Designing a minibinder against a Rieske domain protein

The binder covers a surface made of a short helix, nearby strands and loops, where exposed hydrophobic side chains lie beside positively charged ones. The target is a Rieske domain-containing protein from the TACK group of archaea, and the binder is a helical protein of 67 residues. Every structure and outcome here is computed, so each statement about binding is a prediction.

Target sequence: MWKRVSILVKVFERRNSVITWVDNKPILVVKYGDNYYGMLAICAHMGCALLTDTNGYVATCPAHLAKYDVRTGEMIEKPQVRPDVKCEYADVKAPLPTYKVRVTQDGFLEIDV

Starting binder: NEEIENEAIDIFLKLSERQNAASLGMTIDFTEFDRLAAELMVLAKDDPVIMRELEKMRRAVEELKNQ

Predicted complex (target, then binder):
């Protein structure tokens, strides 16, 4: 089901990604090339961090430095060894769910959740 | 004016983030929300798309204040 989010597509003129909440799920939206990719923004390792760091189609977990391909949700680099603290809110596994993203005629994002 | 447009886009994102937090049940600073909304109204007064979306956002937040 396509849901409109209050994110102007023009934010991508000055940033590579945004995180927005749809149905209480944090969704990372990344612009890469001429496409917009949506992926669950929760790091699959321990569920403790949002995937805020992006470079191209690669999202990096800031807590444990695991890397994900936002186009597929696949973990493409294992987390580095750090003290593990399991968070009580999520036990998320890779590949992370991905979501189709489109731009409305009036310049907003819609996400198919 | 590109500088004004960029500032309006940034403020709109800040408002959206606060609306999202409020919809998740988090406490937000309603005074700061109203200040940012007023600032955006000045910057984007001639942009009917932004103004329409701002009004929707203000109504949604106002409903949360009254719960």
């Amino acid at each position: 089901m396509w849901k409109r989010v209050s994110i102007l597509v023009k934010v991508f003129e000055r940033r590579n990604s945004v995180i927005t909440w749809v149905d209480n799920k944090p969704i990372l939206v990344v612009k890469y090339g001429d496409n917009y990719y949506g992926m669950l923004a929760i790091c699959a390792h321990m569920g403790c961090a949002l995937l805020t760091d992006t470079n191209g189609y690669v999202a990096t977990c800031p807590a444990h430095l695991a890397k994900y391909d936002v186009r597929t949700g696949e973990m493409i680099e294992k987390p580095q060894v750090r003290p593990d603290v399991k968070c009580e809110y999520a036990d998320v596994k890779a590949p992370l769910p991905t979501y189709k993203v489109r731009v409305t005629q009036d310049g907003f994002l819609e996400i198919d959740v | 004016n590109e500088e004004i447009e960029n500032e309006a886009i940034d403020i709109f994102l800040k408002l959206s983030e606060r609306q999202n937090a409020a919809s998740l049940g988090m406490t937000i600073d309603f005074t700061e929300f109203d200040r940012l909304a007023a600032e955006l109204m000045v910057l984007a007064k001639d942009d009917p798309v932004i103004m329409r979306e701002l009004e929707k956002m203000r109504r949604a937040v106002e409903e949360l204040k009254n719960q």

At the start, the binder's first helix runs past target L8, V11 and W21, with binder E5 and D10 forming salt bridges to target K10 and R14. Its third helix meets target R4 and F108. Each variant is built on the working design, the best so far, and compared with it.

1. Following A8F, I9L and R18L in the first helix, the complex shows greatly improved predicted binding. Binder A8 has no steady contact, whereas F8 just reaches target L8. Binder residue 9 keeps target K10 and trades V11 for L8, while residue 18 makes no lasting contact in either form. Elsewhere, binder N20 gains a hydrogen bond to the backbone of target W21. Better cover of target L8 may help, but no edit can be credited alone. All three enter the working design.

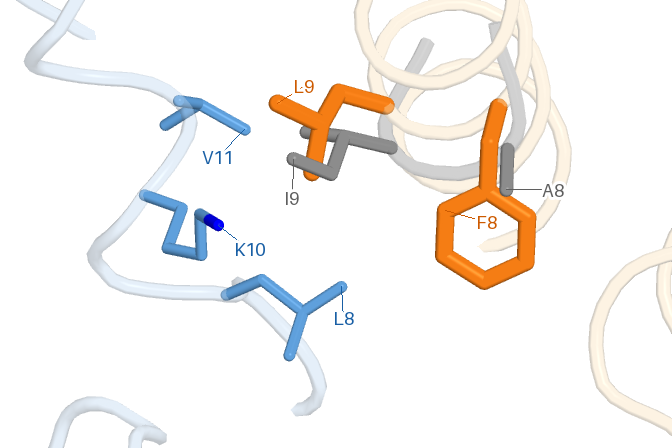
Binder edits I9L and A8F beside target L8, K10 and V11, with old side chains gray, new ones orange and target residues blue. Here and below, any dashes link polar atoms that lie close in one sampled model; the description keeps to bonds found in a majority of the models.

2. Consider S23Y, late in the first helix, which is predicted to worsen binding sharply. The tyrosine packs against target W21, where serine has no steady contact. However, binder S16 and N20 lose their hydrogen bonds to the target backbone, and binder F12 leaves target F108. The new contact seems to cost more than it returns, and the edit is dropped.

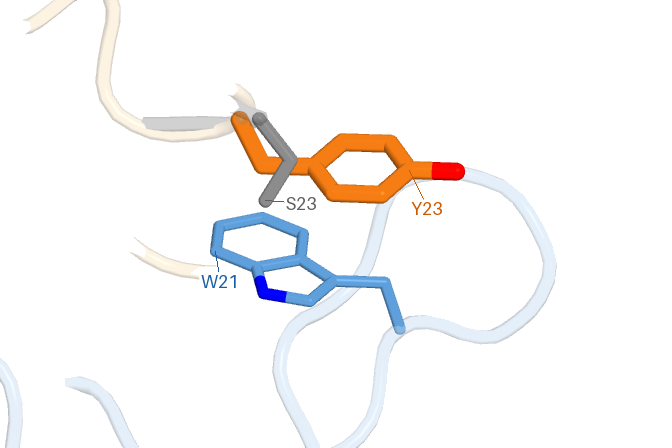
S23Y beside target W21, with the old binder laid onto the new pose.

3. Predicted binding by the I50F variant falls far behind that of the working design. Binder I50, in the third helix, packs against target L8, but with phenylalanine there the complex cannot be modeled with confidence. A rigid ring may fit this spot poorly, and isoleucine stays.

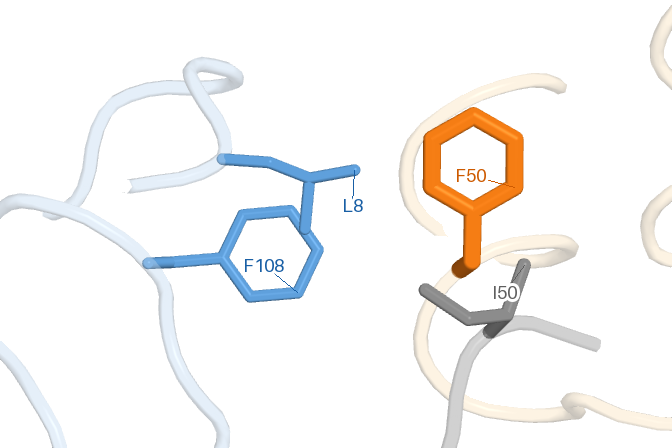
I50F with target L8 and F108.

4. With L9V and Q19S included, the binder is expected to underperform the working design badly. Binder V9 touches target K10 and V11 but gives up L8, and S19 loses the glutamine's light contact with target S6. Binder I50 also leaves target L8. Shortening both side chains may loosen the fit, and neither edit is kept.

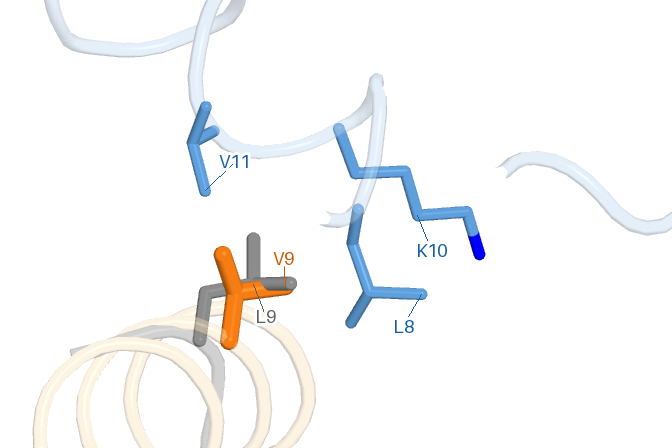
L9V with target L8, K10 and V11.

5. Computationally, the binder carrying E5K and F12V binds far less well than the working design. Binder K5 still lies against target K10, but a salt bridge has become a meeting of like charges. Binder F12 spans target S6, L8 and F108, whereas the smaller valine reaches only I7, and the binder shifts. Either change could be responsible, and both are discarded.

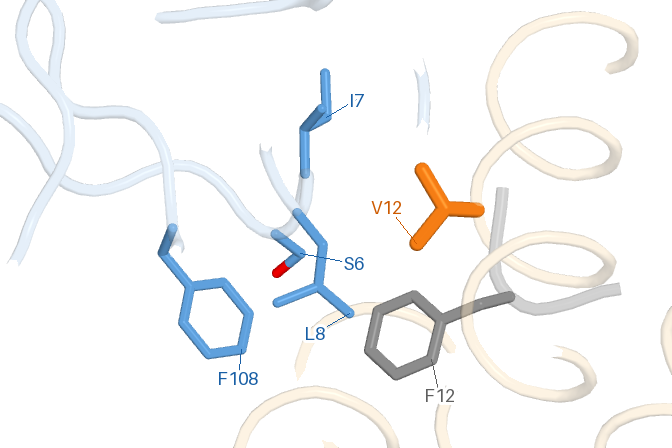
F12V with target S6, I7, L8 and F108.

6. Following D10Q in the first helix, the complex shows improved predicted binding. The aspartate's salt bridge to target R14 gives way to a glancing contact from glutamine. The binder settles into a different position, where its N6 hydrogen-bonds to target R14 and its E5 packs against target L8 and K10. Giving up an ion pair may thus allow a better overall fit. D10Q joins the working design.

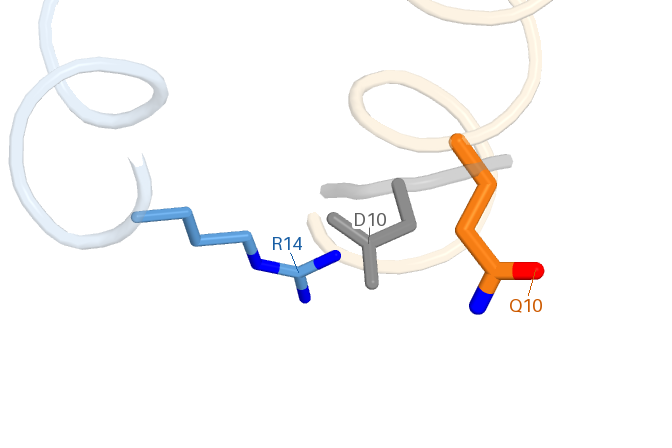
D10Q beside target R14.

7. Consider L13M, Q19H and N20T, which together are predicted to weaken binding greatly. Binder residue 13 keeps target V11 but exchanges R15 for I7. Binder H19 loses the contact that glutamine now makes with target W21. Binder T20 touches that tryptophan but lacks the asparagine's hydrogen bond to it and its packing on target L50. The binder moves, perhaps because this end is less well anchored, and the edits are set aside.

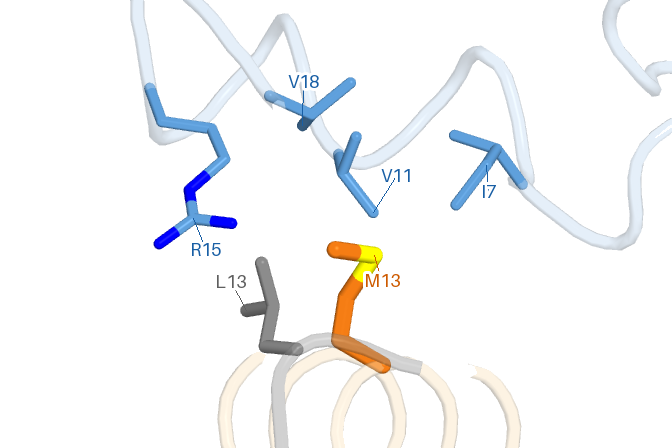
L13M with target I7, V11, R15 and V18.

8. Predicted binding by the S23Y variant, now built on the design containing Q10, trails that of the working design by a wide margin. Serine already rests against target W21 in this arrangement, and the tyrosine version yields no reliable model to inspect. Tyrosine has now fared poorly in two backgrounds and is again left out.

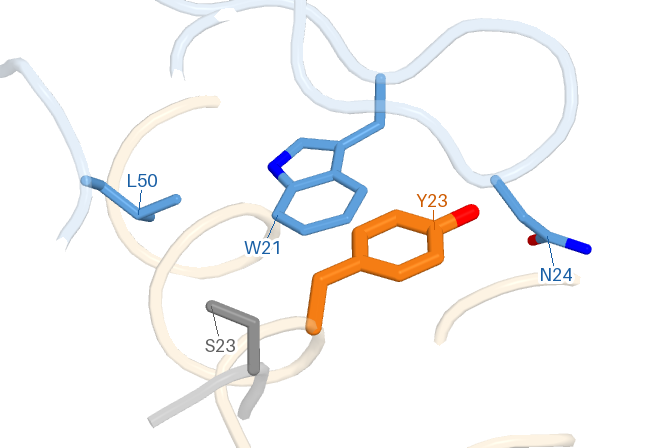
S23Y with target W21, N24 and L50, the variant laid onto the earlier design's pose.

9. As long as L9I and S23F are included, the binder is expected to outbind the working design. Binder I9 restores the starting residue and meets the same target residues as leucine: L8, K10, V11 and R14. Binder F23 extends beyond target W21 to I42 and L50, and binder L24 also gains target L50. Covering this hydrophobic patch is a plausible cause, although the edits are not separated. Tyrosine differs from phenylalanine only by a hydroxyl, which may be awkward to accommodate here. Both edits are carried forward.

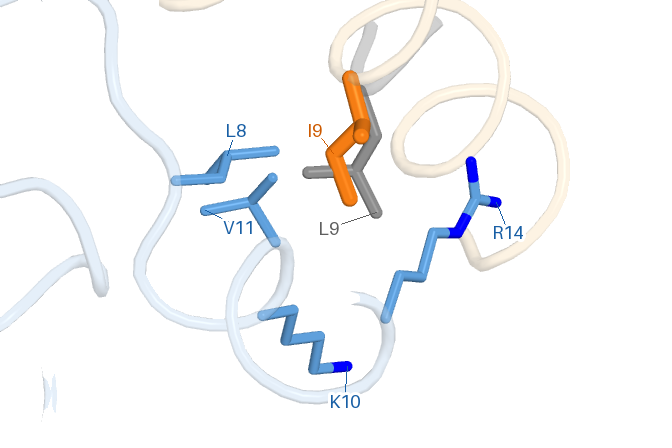
L9I with target L8, K10, V11 and R14.

10. Computationally, the binder carrying F8D and E53R binds much less favorably than the working design. No dependable structure emerges, so only the old contacts can guide us. Binder F8 covers target S6, L8 and F108, a largely nonpolar site for an aspartate. Binder E53, in the third helix, forms a salt bridge with target R4 and a hydrogen bond with target S6, and arginine would probably repel R4. Both edits are rejected.

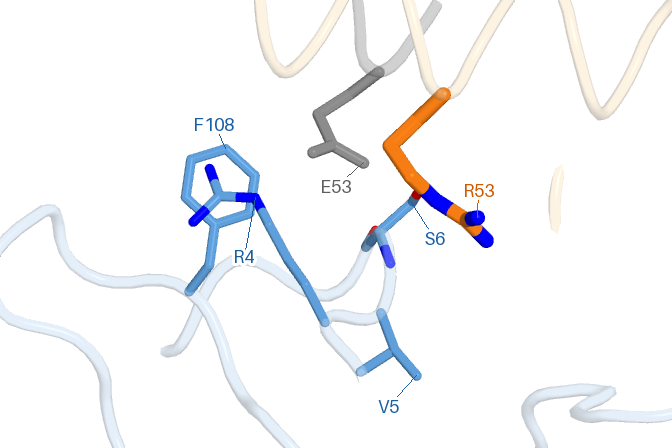
E53R with target R4, V5, S6 and F108, the variant laid onto the earlier design's pose.

11. Following I9A, F12Y and Q19M, predicted binding is severely impaired, and the binder's placement becomes uncertain. Alanine removes most of the side chain lying across target L8, K10, V11 and R14. Tyrosine adds a hydroxyl to the ring packed against target S6, I7, V18 and T20, and methionine replaces the amide beside target W21. Any of these could matter, and none is retained.

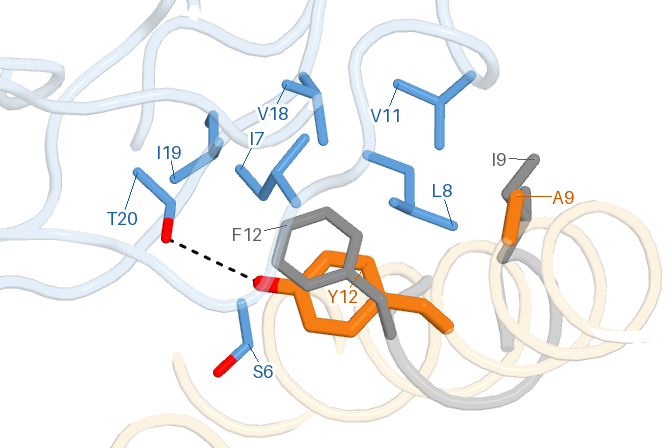
F12Y and I9A with target S6, I7, L8, V11, V18, I19 and T20.

12. Consider F8Y, which leaves predicted binding about the same. The ring still packs against target S6, L8 and F108, and the tyrosine adds a hydrogen bond to the backbone of target S6. That bond may only repay the cost of taking a polar group out of water. The working design keeps F8.

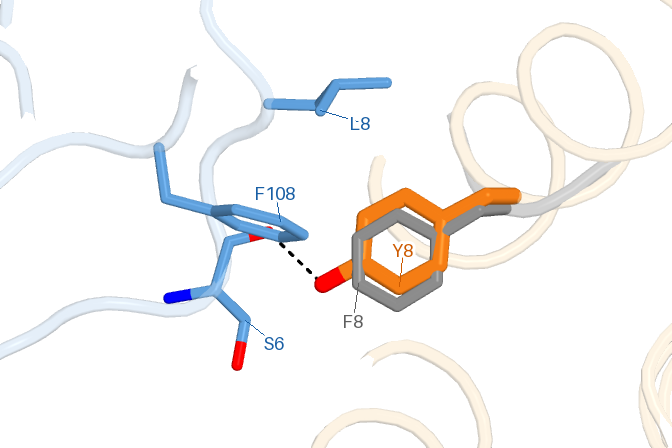
F8Y with target S6, L8 and F108.

13. Predicted binding by the variant with E7R, F8L and V49I resembles that of the working design. Binder residue 7 has no stable target contact with either charge. Leucine at binder position 8 loses target S6 but holds target L8 and F108, and binder I49 packs on target F108 as valine does. Position 8 apparently needs no aromatic ring in this setting. The edits are not adopted.

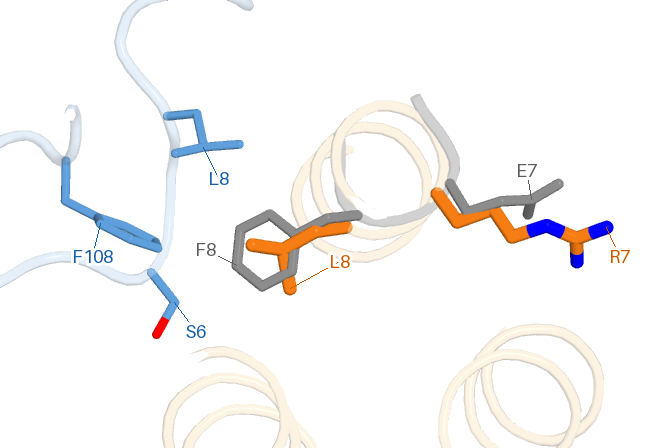
F8L and E7R with target S6, L8 and F108.

14. With Q19Y included, the binder is expected to fall far short of the working design. Binder Q19 packs against target W21, and replacing it leaves no trustworthy model of the complex. This single edit shows that the position is sensitive, though the contacts do not reveal why. Glutamine stays.

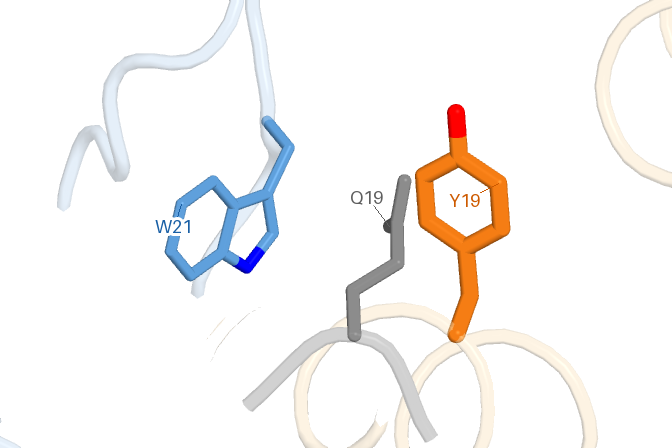
Q19Y beside target W21, the variant laid onto the earlier design's pose.

15. Computationally, the binder carrying F12I, N20Q and F23M binds less well than the working design. Binder I12 keeps target I7 and gains L8 but loses S6, V18 and T20. Binder Q20 touches target W21 and L50 without the asparagine's hydrogen bond. Binder M23 keeps the ring's partners and adds target P26 and Y89. That reach apparently fails to offset the losses, and the edits are dropped.

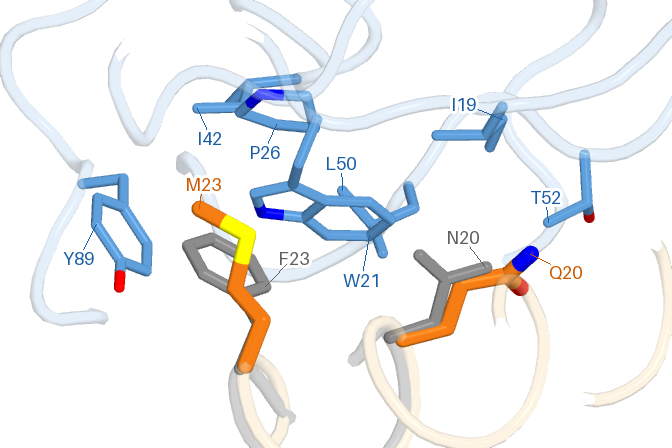
F23M and N20Q with target I19, W21, P26, I42, L50, T52 and Y89.

16. Following Q19E and N20K, the complex shows greatly impaired predicted binding. Two neutral amides that meet target W21 become charged, and the asparagine that hydrogen-bonds to it is gone. Charges may be costly so near hydrophobic groups, but there is no credible structure to confirm this. Neither edit is kept.

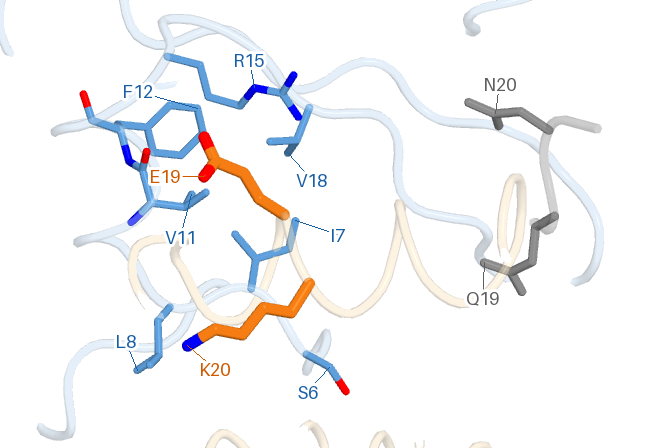
N20K and Q19E with target S6, I7, L8, V11, F12, R15 and V18, the variant laid onto the earlier design's pose.

17. Consider F23W and I50L, which leave predicted binding essentially unchanged. Binder W23 retains target W21, I42 and L50 and adds C48 and A49. Leucine at binder position 50 packs against target F108, which isoleucine only grazes. The extra contacts bring no clear gain, but the room for tryptophan argues against size alone as tyrosine's problem at position 23. The working design stands.

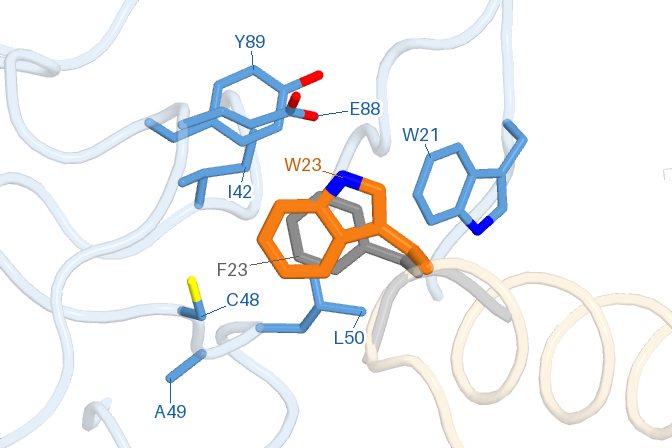
F23W with target W21, I42, C48, A49, L50, E88 and Y89.

18. Predicted binding by the variant with S16T, I28P and V49T is close to that of the working design. Binder T16 preserves serine's hydrogen bond to the backbone of target I19 and adds packing there. Binder residue 28, in a loop, makes no steady contact before or after, and binder T49 meets target F108 as valine does. Similar shapes seem to serve equally well, and the edits are not carried forward.

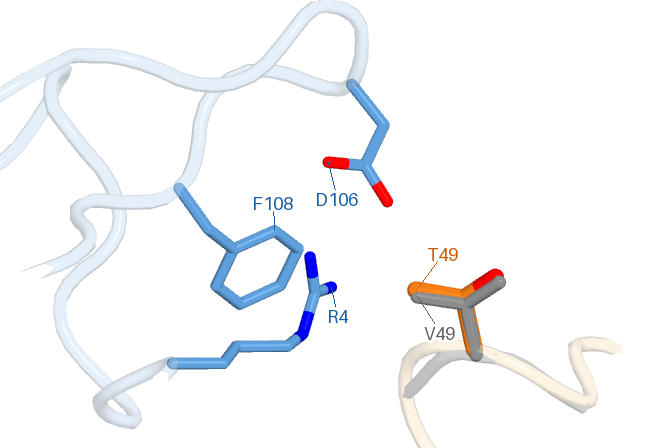
V49T with target R4, D106 and F108.

The best design overall is variant 9, which differs from the start by A8F, D10Q, R18L and S23F. It is predicted to bind far better than the starting binder, with a confidently modeled interface.

Final binder: NEEIENEFIQIFLKLSELQNAAFLGMTIDFTEFDRLAAELMVLAKDDPVIMRELEKMRRAVEELKNQ

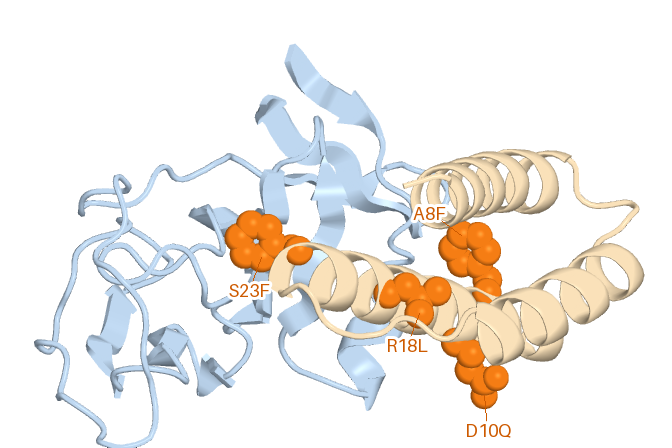
The whole final complex, with the target pale blue, the binder pale orange and side chains that differ from the start as orange spheres.

The predictions favor a first helix that lays hydrophobic side chains along the target. Binder position 8 suits phenylalanine, tyrosine or leucine against target L8 and F108. Position 9 suits isoleucine or leucine near target L8 and V11, and position 12 suits phenylalanine against target I7, V18 and T20. Position 23 favors phenylalanine or tryptophan over target W21, I42 and L50.

Around this core, the models favor binder E5 and E53 opposite target K10 and R4, and glutamine over aspartate at binder position 10, with binder N6 bonding to target R14. They also favor serine or threonine at binder position 16 for the backbone of target I19, and binder Q19 and N20 beside target W21. Binder position 49 accepts valine, isoleucine or threonine against target F108.

The clearest things to avoid, each predicted to harm binding on its own, are tyrosine at binder positions 19 and 23 and phenylalanine at 50. Combined edits also argue, less directly, against small residues at binder positions 9 and 12, charges at 8, 19 and 20, and positive residues at 5 and 53.